# Edits to a minibinder against Veillonella glutathione reductase

The starting design was an 85-residue minibinder that lay with its second and third helices against glutathione reductase from Veillonella. The target sequence used may represent a single domain of the protein.

Target sequence: MENLYKELRSFFANDMDLNDLFDSEAIIWIDWREYDEDVVNYFNDMMAEPIDIQTVSNGKPYGDDIVLKKGDKELQIPYGDEQDRDVTIKYFNDFVQPDYEVRWFAESLGNDTLGFTVLSVSEWAKLDDEFGADTVRYYFEPIDFESDMFNLGMDEVFALLALRENSEGVNTQFSTQLDWIRIINKEKTLAEQKEYGQIDLKQYMVAKKELQQIKDEFIATHGEME

Starting design: MSEEEVEELIQDLTEEFDDFLEALAEADLDEAEKKERIQMRMNYLIDKLDDELTAAGNFDRKDRHKIRRELFKEMRDLVEDYMEQ

Folding the sequences together gives this model.
């Protein structure tokens, strides 16, 4: 087993370039065709202390739920009507903390497969401390229950790729860029709903006021994005 | 399967996708429907590539994913050009 922390450190220290990182063992590539049980096992292979996995029948068309286990800790992943790759990853990540953290390799955006890395929480903290949290998170996005990864739409992916290309030299986090894109898309949708008579003027004015407050708070924190 | 055969396969699938986009441009579908059809076709062609690589038997999972990313990038470039027209 290679030391994944050392490989990532080499990248941030400029001893390895981005192409080398894409080919490295530090990134586990996951696609949408794989079984979620296998995804959990891929993450387990990155941890010195793996967790146990079990499947249980659920009586739904997709058949089985995943149960994560470690010692006395147990979690049946709460899927909805269908199994969801993002839900599996989010709940795995929550389950393994505070010992380990899964992060999304943001440069994998726009590929058929997405890249991920699992390190101990202390190893991520060492990278953040040595190279700056903004720099590390630009490439390895922290995951929370609001994250969208496999569930991003094609239009969102293209808009995000454009923002990252145009933000050279500014380490704006991927989730922040996505928030902006979604605010702008909501403005467009709201204007269309009014134009096509789906909502009346009063409904439009209420919704627009609420959205403008969200937009103003975003701009106050992050500025406008191009 | 050799590297040359892989490159030829990617080229053939990319051409198939380009032909699909040309046909889609002429289809009587709205923009939302066209975008849905594009995503479905991209997924189909990736599955077709993966099936051929698996059947060849000389590619491990990492190699198959890398080759699939090459095709996906080619198709994404075609979609970008399609949307700019």
């Amino acid at each position: 087993m290679e030391n994944l922390y050392k490989e990532l450190r080499s990248f941030f220290a400029n001893d390895m370039d981005l192409n080398d990182l894409f080919d490295s063992e530090a990134i586990i590539w996951i696609d949408w065709r794989e079984y979620d049980e296998d995804v959990v096992n891929y993450f387990n292979d990155m941890m010195a202390e793996p967790i146990d996995i079990q499947t249980v029948s659920n009586g739904k068309p997709y058949g089985d739920d995943i149960v994560l286990k470690k010692g006395d800790k147990e979690l049946q992943i709460p899927y909805g009507d269908e199994q969801d790759r993002d839900v599996t990853i989010k709940y795995f990540n929550d389950f393994v903390q505070p010992d380990y953290e899964v992060r999304w390799f943001a440069e994998s955006l726009g590929n058929d497969t997405l890249g991920f890395t699992v390190l101990s929480v202390s190893e991520w903290a060492k990278l953040d401390d040595e190279f700056g949290a903004d720099t590390v998170r630009y490439y390895f996005e922290p995951i929370d229950f609001e994250s969208d990864m496999f569930n991003l739409g094609m239009d969102e992916v293209f808009a995000l790729l454009a923002l990252r290309e145009n933000s050279e030299g500014v380490n704006t986090q991927f989730s922040t860029q996505l928030d902006w894109i979604r605010i702008i898309n909501k403005e467009k949708t709201l204007a269309e709903q009014k134009e096509y008579g789906q909502i009346d003027l009063k409904q439009y004015m209420v919704a627009k006021k609420e959205l403008q407050q969200i937009k103003d708070e975003f701009i106050a924190t992050h500025g406008e994005m191009e | 399967m050799s590297e040359e055969e892989v490159e030829e396969l990617i080229q053939d699938l990319t051409e198939e996708f380009d032909d699909f986009l040309e046909a889609l441009a002429e289809a009587d579908l709205d923009e939302a429907e066209k975008k849905e059809r594009i995503q479905m076709r991209m997924n189909y062609l990736i599955d077709k590539l993966d099936d051929e690589l698996t059947a060849a038997g000389n590619f491990d999972r990492k190699d198959r994913h890398k080759i699939r990313r090459e095709l996906f990038k080619e198709m994404r470039d075609l979609v970008e050009d399609y949307m700019e027209q």

Binder helix 3 ran from an acidic area around target Asp23, Asp31 and Glu34, across the target's Gly110–Thr113 loop, to the nonpolar Phe158 and Leu161 of a target helix. Helix 2 lay alongside, meeting target Trp32, Arg33, Asp112 and Asp155. All structures and effects on binding described here were computed, and none was tested by experiment.

1. Val79→Ala shortened a helix 3 side chain that rested on target Phe158. The calculation made little distinction between this mutant and the starting design, which was retained. Ala79 only grazed the ring, while binder Glu80 settled against it and binder Met83 reached target Met154, possibly making up for the loss.

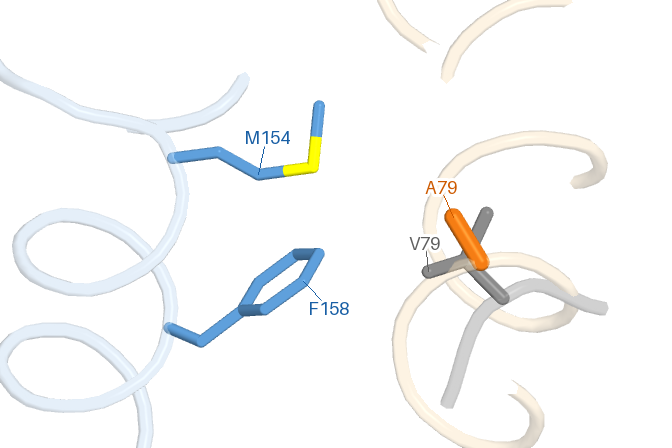
Val79→Ala beside target Met154 and Phe158, with the old side chain in gray, the new one in orange and target residues in blue. These views use one predicted model apiece and draw its polar contacts as dashes; the text counts only contacts that most of the models share.

2. Arg61→Phe + Arg68→Lys replaced two helix 3 arginines. Arg61 had formed a salt bridge with target Glu34 and hydrogen bonds to target Tyr42 and the Trp29 backbone; Arg68 had paired with target Asp31 and Asp112. The mutant underperformed in silico. The binder shifted, with Phe61 lying on target Trp29 and Thr113, and Lys68 keeping only the Asp112 salt bridge. The new packing probably could not repay the lost polar bonds, though the two edits were not tested separately.

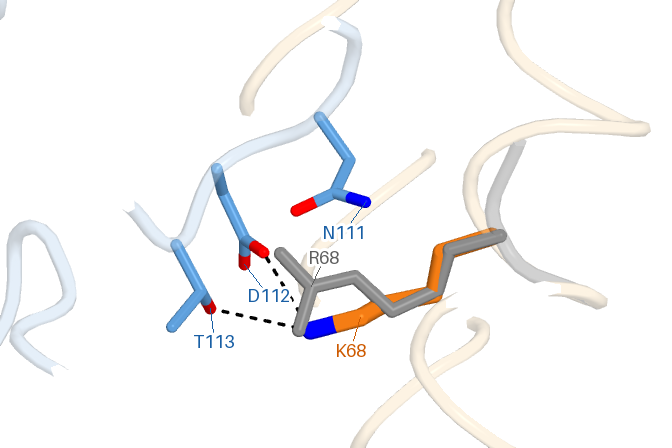
Arg68→Lys with target Asn111, Asp112 and Thr113, the old binder overlaid on the new pose.

3. Asp51→Glu + Arg61→Asn lengthened a helix 2 acid that paired with target Arg33 and shortened the residue linking target Trp29, Glu34 and Tyr42. The result was a poorer predicted binder. Neither new side chain held a steady contact, and binder Asp50 also lost its salt bridge to target Arg33. Asparagine probably lacked the reach and charge to stand in for arginine, although the losses on helix 2 may have contributed.

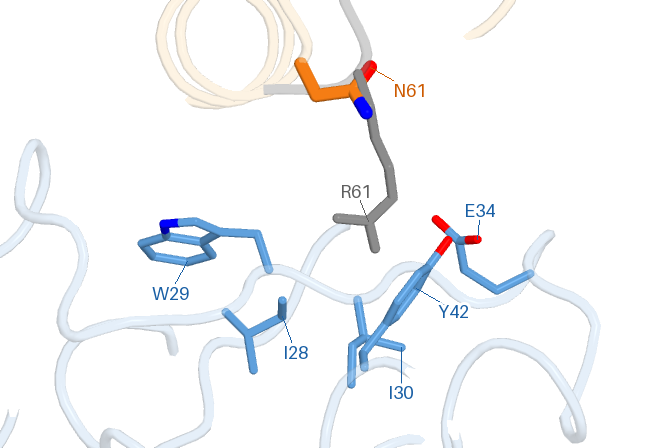
Arg61→Asn near target Trp29, Glu34 and Tyr42.

4. Asn43→Ser + Arg76→Lys altered both contacting helices. Asn43 had leaned on target Trp32, while Arg76 had hydrogen-bonded to the target Gly110 backbone and lain against Phe158 and Leu161. The calculation strongly disfavored the pair. Ser43 lost touch with the target, and Lys76 kept the nonpolar contacts but let go of Gly110. Binder Phe72 also came away from target Asp112. Positive charge alone may not have replaced arginine's hold on the loop, but the serine's share of the damage was unknown.

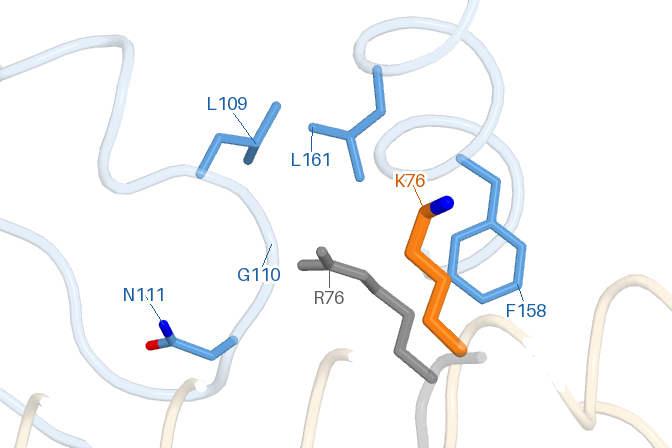
Arg76→Lys among target Gly110, Phe158 and Leu161.

5. Lys35→Val put a small nonpolar residue on helix 2, where lysine had formed a salt bridge with target Asp155. Predicted binding was about the same, and the edit was not kept. Val35 rested on target Met154 instead, suggesting that a hydrophobic contact could substitute for the ion pair or that neither mattered much.

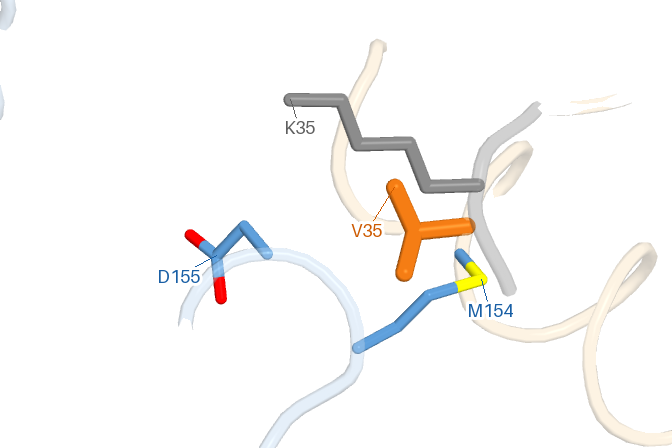
Lys35→Val next to target Met154 and Asp155.

6. Lys35→Tyr + His65→Asn changed the same partner of target Asp155, along with a helix 3 histidine that hydrogen-bonded to target Asp31 and touched Thr113. This combination was expected neither to help nor to hurt, so the starting design stayed. Tyr35 lay against target Met154, and Asn65 still touched target Thr113 but lacked the hydrogen bond. That bond was apparently dispensable, unless the tyrosine offset its loss.

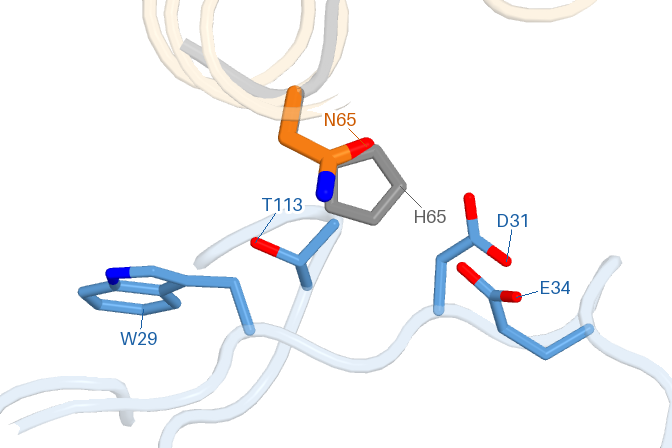
His65→Asn with target Trp29, Asp31, Glu34 and Thr113.

7. Glu31→Arg + Glu80→Met replaced two acids: Glu31 on helix 2 had no steady partner, and Glu80 on helix 3 only brushed target Phe158. The mutant outperformed the starting design in silico and became the best design so far. Met80 packed against Phe158, and Arg31 just reached target Asp155. Target Arg33 gained a contact with binder Ile46 and lost its salt bridge to binder Asp50. Methionine plausibly suited the aromatic ring better than a carboxylate did, and shedding negative charge may also have helped against this acidic target.

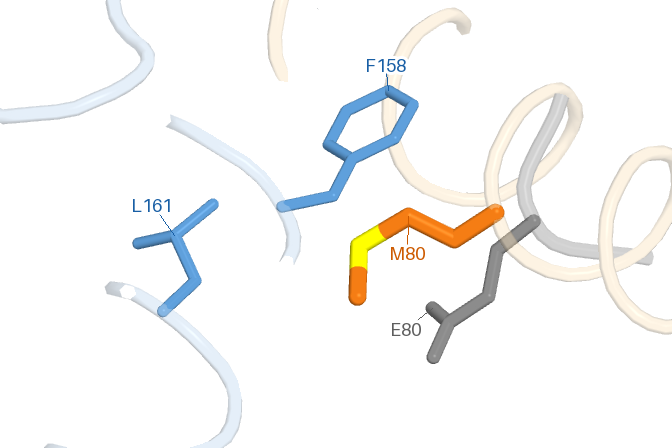
Glu80→Met beside target Phe158 and Leu161.

8. Phe72→Tyr added a hydroxyl to the helix 3 ring that lay across target Gly110, Asn111 and Asp112. It came out roughly level with the best design so far in the calculation and was not adopted. Tyrosine covered the same loop residues, so the shared ring seemed to be the useful part.

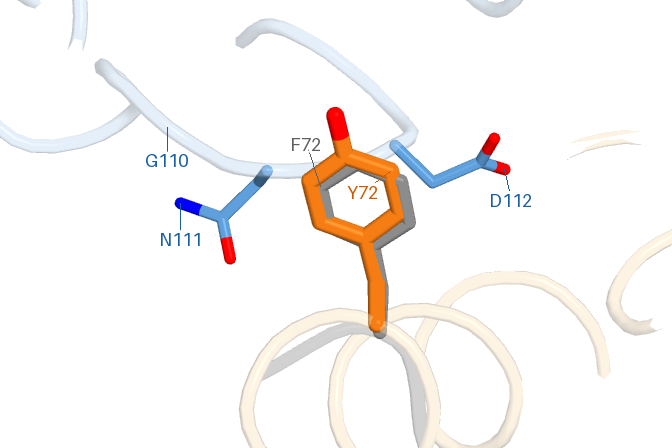
Phe72→Tyr against target Gly110, Asn111 and Asp112.

9. Ile46→Arg + Arg69→Ile exchanged residue types between the helices. Ile46 had touched target Arg33 and Asp112, while Arg69 had lain against target Trp29 and Asn111 and hydrogen-bonded to Thr113. This was a far poorer predicted binder. The pose moved, both new side chains made only glancing contacts, and binder Phe72 and Arg76 lost part of their hold on the target loop. Short, nonpolar isoleucine could not reproduce the Arg69 hydrogen bond, a likely factor, though Arg46 may also have displaced the binder.

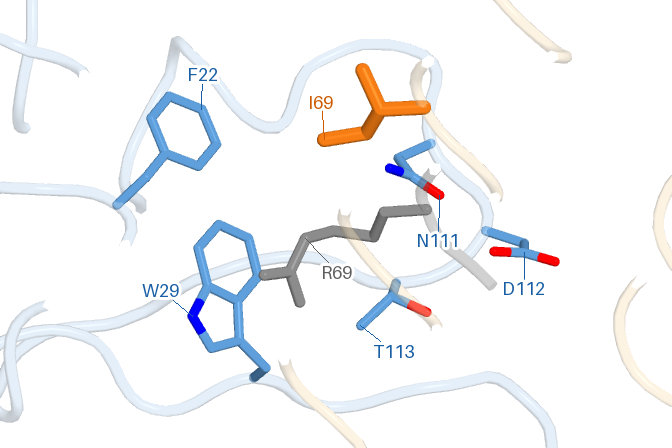
Arg69→Ile near target Phe22, Trp29, Asn111 and Thr113.

10. His65→Gln changed a helix 3 residue that, in the best design so far, rested on target Asp31 and Thr113 without a hydrogen bond. The edit was favored by the calculation and carried forward. Gln65 hydrogen-bonded to target Asp31 and the Trp29 backbone while fitting against Trp29 and Thr113, although binder Lys62 lost a bond to the target Asp23 backbone. Glutamine is one carbon longer than the asparagine of mutant 6, which probably let its amide reach both partners.

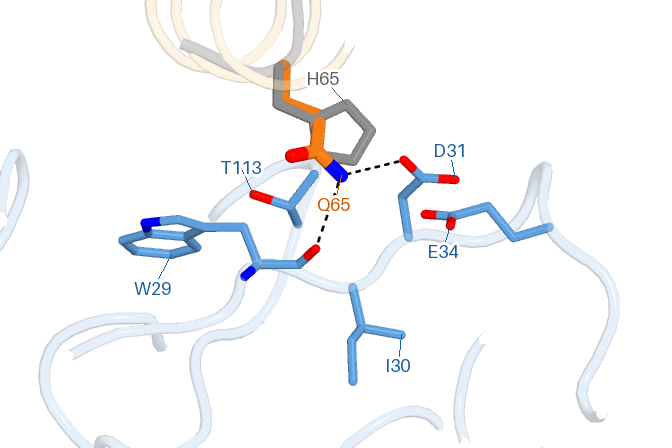
His65→Gln among target Trp29, Asp31 and Thr113.

11. Arg61→Glu + Met83→Leu reversed the charge of the residue bonded to target Trp29, Glu34 and Tyr42, and replaced a methionine that skimmed target Asp155 and Phe158. The mutant underperformed by a wide margin in silico. Leu83 settled on Phe158, but Glu61 lost the arginine's bonds and sat near the like charge of target Glu34. Binder Gln65 also parted from target Trp29 and Thr113. Repulsion, together with disruption of the neighboring polar contacts, was the likeliest explanation.

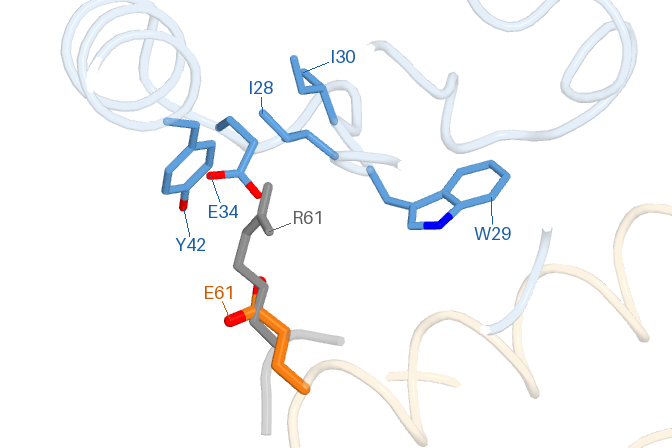
Arg61→Glu with target Trp29, Glu34 and Tyr42.

12. Asp50→Asn + Phe72→Tyr neutralized a helix 2 acid that no longer had a steady partner and again modified the ring over target Gly110–Asp112. The calculation showed no clear preference, and neither edit was kept. Asn50 found no partner and Tyr72 preserved the loop contacts, consistent with mutant 8.

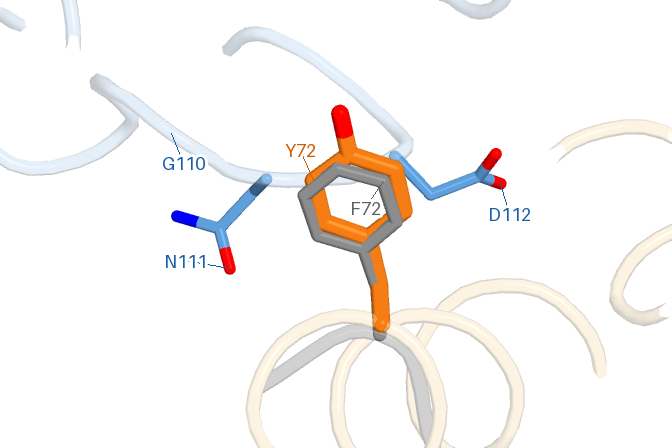
Phe72→Tyr alongside target Gly110, Asn111 and Asp112.

13. Lys66→Leu + Arg69→Tyr removed two positive charges from helix 3. Lys66 had paired with target Asp23, and Arg69 had engaged target Trp29, Asn111 and Thr113. Together the edits were expected to hurt binding severely. Leu66 made only light contact, while Tyr69 met target Phe22 and Asn111 and hydrogen-bonded to the target Glu107 backbone. As in mutant 9, binder Phe72 lost target Asp112 and binder Arg76 lost its bond to target Gly110. This hinted that Arg69 helped seat the helix on the loop, though the missing Lys66 salt bridge could also have mattered.

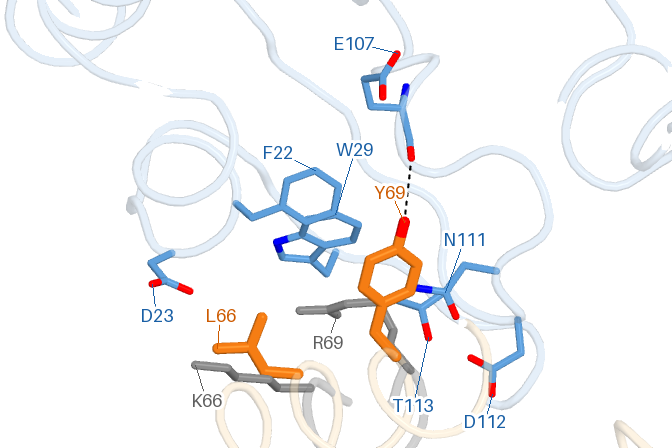
Lys66→Leu + Arg69→Tyr near target Phe22, Asp23, Trp29, Glu107, Asn111 and Thr113.

14. Lys62→His + Phe72→Asn replaced a helix 3 lysine paired with target Glu25 and the ring spanning target Gly110–Asp112. The mutant was disfavored by the calculation. His62 had no lasting contact, and Asn72 touched only target Asn111. Binder Arg69 lost its hydrogen bond to target Thr113, while binder Arg31 gained a salt bridge to target Glu192. Reduced coverage of the loop, the lost lysine charge, or both may have outweighed such gains.

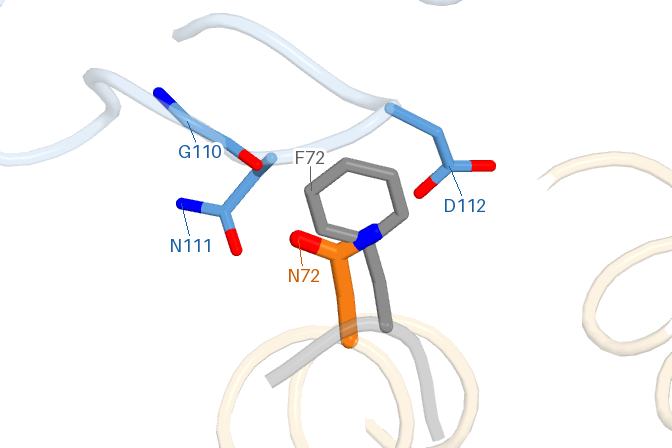
Phe72→Asn beside target Gly110, Asn111 and Asp112.

15. Ile38→Trp enlarged a helix 2 residue that scarcely reached target Met154. Predicted binding hardly moved, and the isoleucine stayed. Trp38 lay against both Met154 and Phe158 of the target; the contacts did not explain why this added packing brought no benefit.

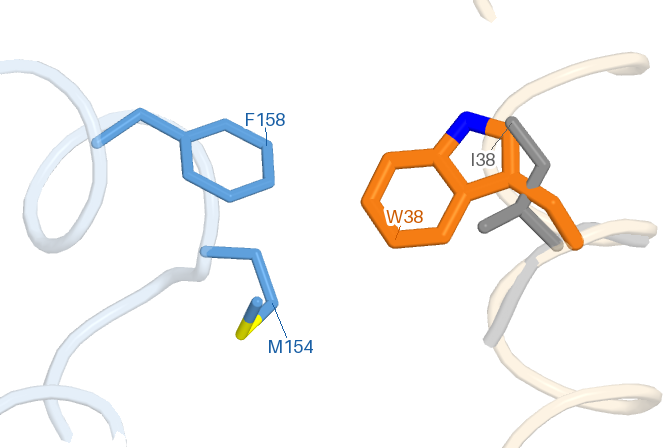
Ile38→Trp with target Met154 and Phe158.

16. Lys35→Glu + Asp47→Ile changed two helix 2 residues that formed salt bridges with target Asp155 and Arg33, respectively. In silico the mutant about matched the best design so far and did not replace it. Glu35 sat near the like charge of Asp155, and Ile47 rested on target Trp32 and Arg33. These salt bridges may have been worth little, or the new packing may have compensated.

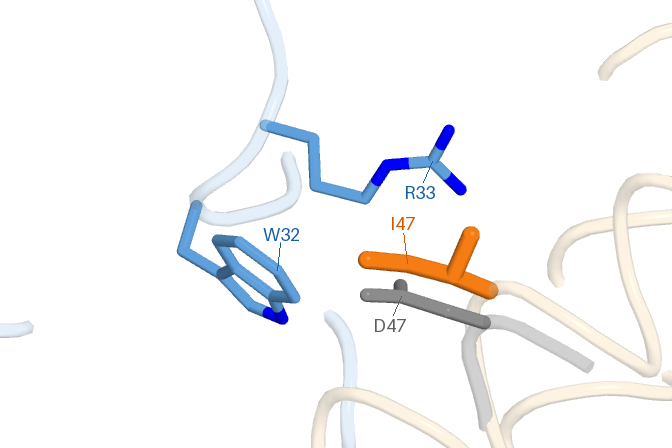
Asp47→Ile next to target Trp32 and Arg33.

17. Asp28→Gly + Lys62→Arg altered a binder loop residue with no steady target contact and the lysine paired with target Glu25. The mutant was a better predicted binder, and both edits were kept. Arg62 exchanged the salt bridge for hydrogen bonds to the backbone of target Ser24 and Ile27, and binder Lys35 gained contact with target Met154. Arginine's ability to donate several hydrogen bonds offered a plausible reason, although Gly28 might have contributed by removing negative charge or relaxing the loop.

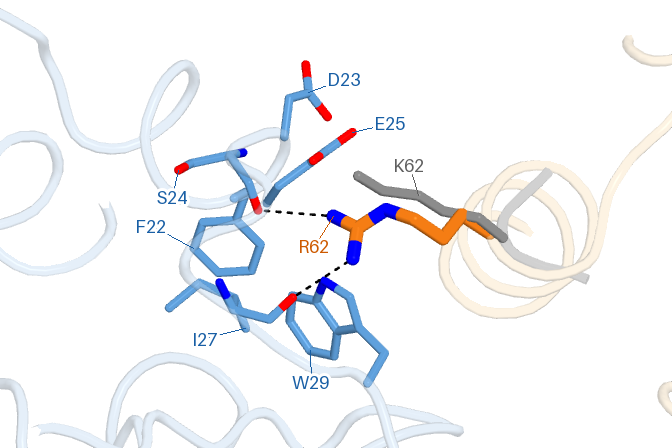
Lys62→Arg among target Asp23, Ser24, Glu25 and Ile27.

The best design overall was mutant 17, which carried Asp28→Gly + Glu31→Arg + Lys62→Arg + His65→Gln + Glu80→Met. It was a far better predicted binder than the starting design, and its interface was modeled with confidence.

Final design: MSEEEVEELIQDLTEEFDDFLEALAEAGLDRAEKKERIQMRMNYLIDKLDDELTAAGNFDRRDRQKIRRELFKEMRDLVMDYMEQ

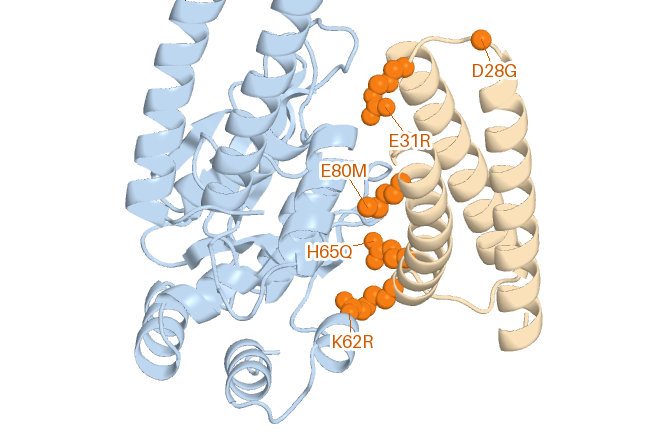
The final complex, with the target in pale blue, the binder in pale orange and side chains that differ from the start as orange spheres.

The predictions favored a binder whose interface was carried by helix 3, with long, mostly basic side chains reaching the target's acids and backbone. That meant Arg61 toward target Trp29, Glu34 and Tyr42, Arg62 toward target Ser24 and Ile27, and Gln65 between target Trp29 and Asp31; only the glutamine's benefit was shown by a single edit. Binder Lys66 and Arg68 supplied further salt bridges. Over the target's Gly110–Thr113 loop, the preferred arrangement was arginine at binder positions 69 and 76 with phenylalanine or tyrosine at 72. Nonpolar Met80 suited target Phe158, while helix 2 tolerated varied chemistry at positions 35, 38 and 47.

The changes to avoid, according to the calculation, were replacing binder Arg61, Arg68, Arg69 or Arg76, placing an acid beside target Glu34, and removing the ring at binder position 72. Each was tested only alongside another edit, so the evidence was firmest for Arg61 and Arg69, where different replacements repeatedly accompanied poorer predicted binding.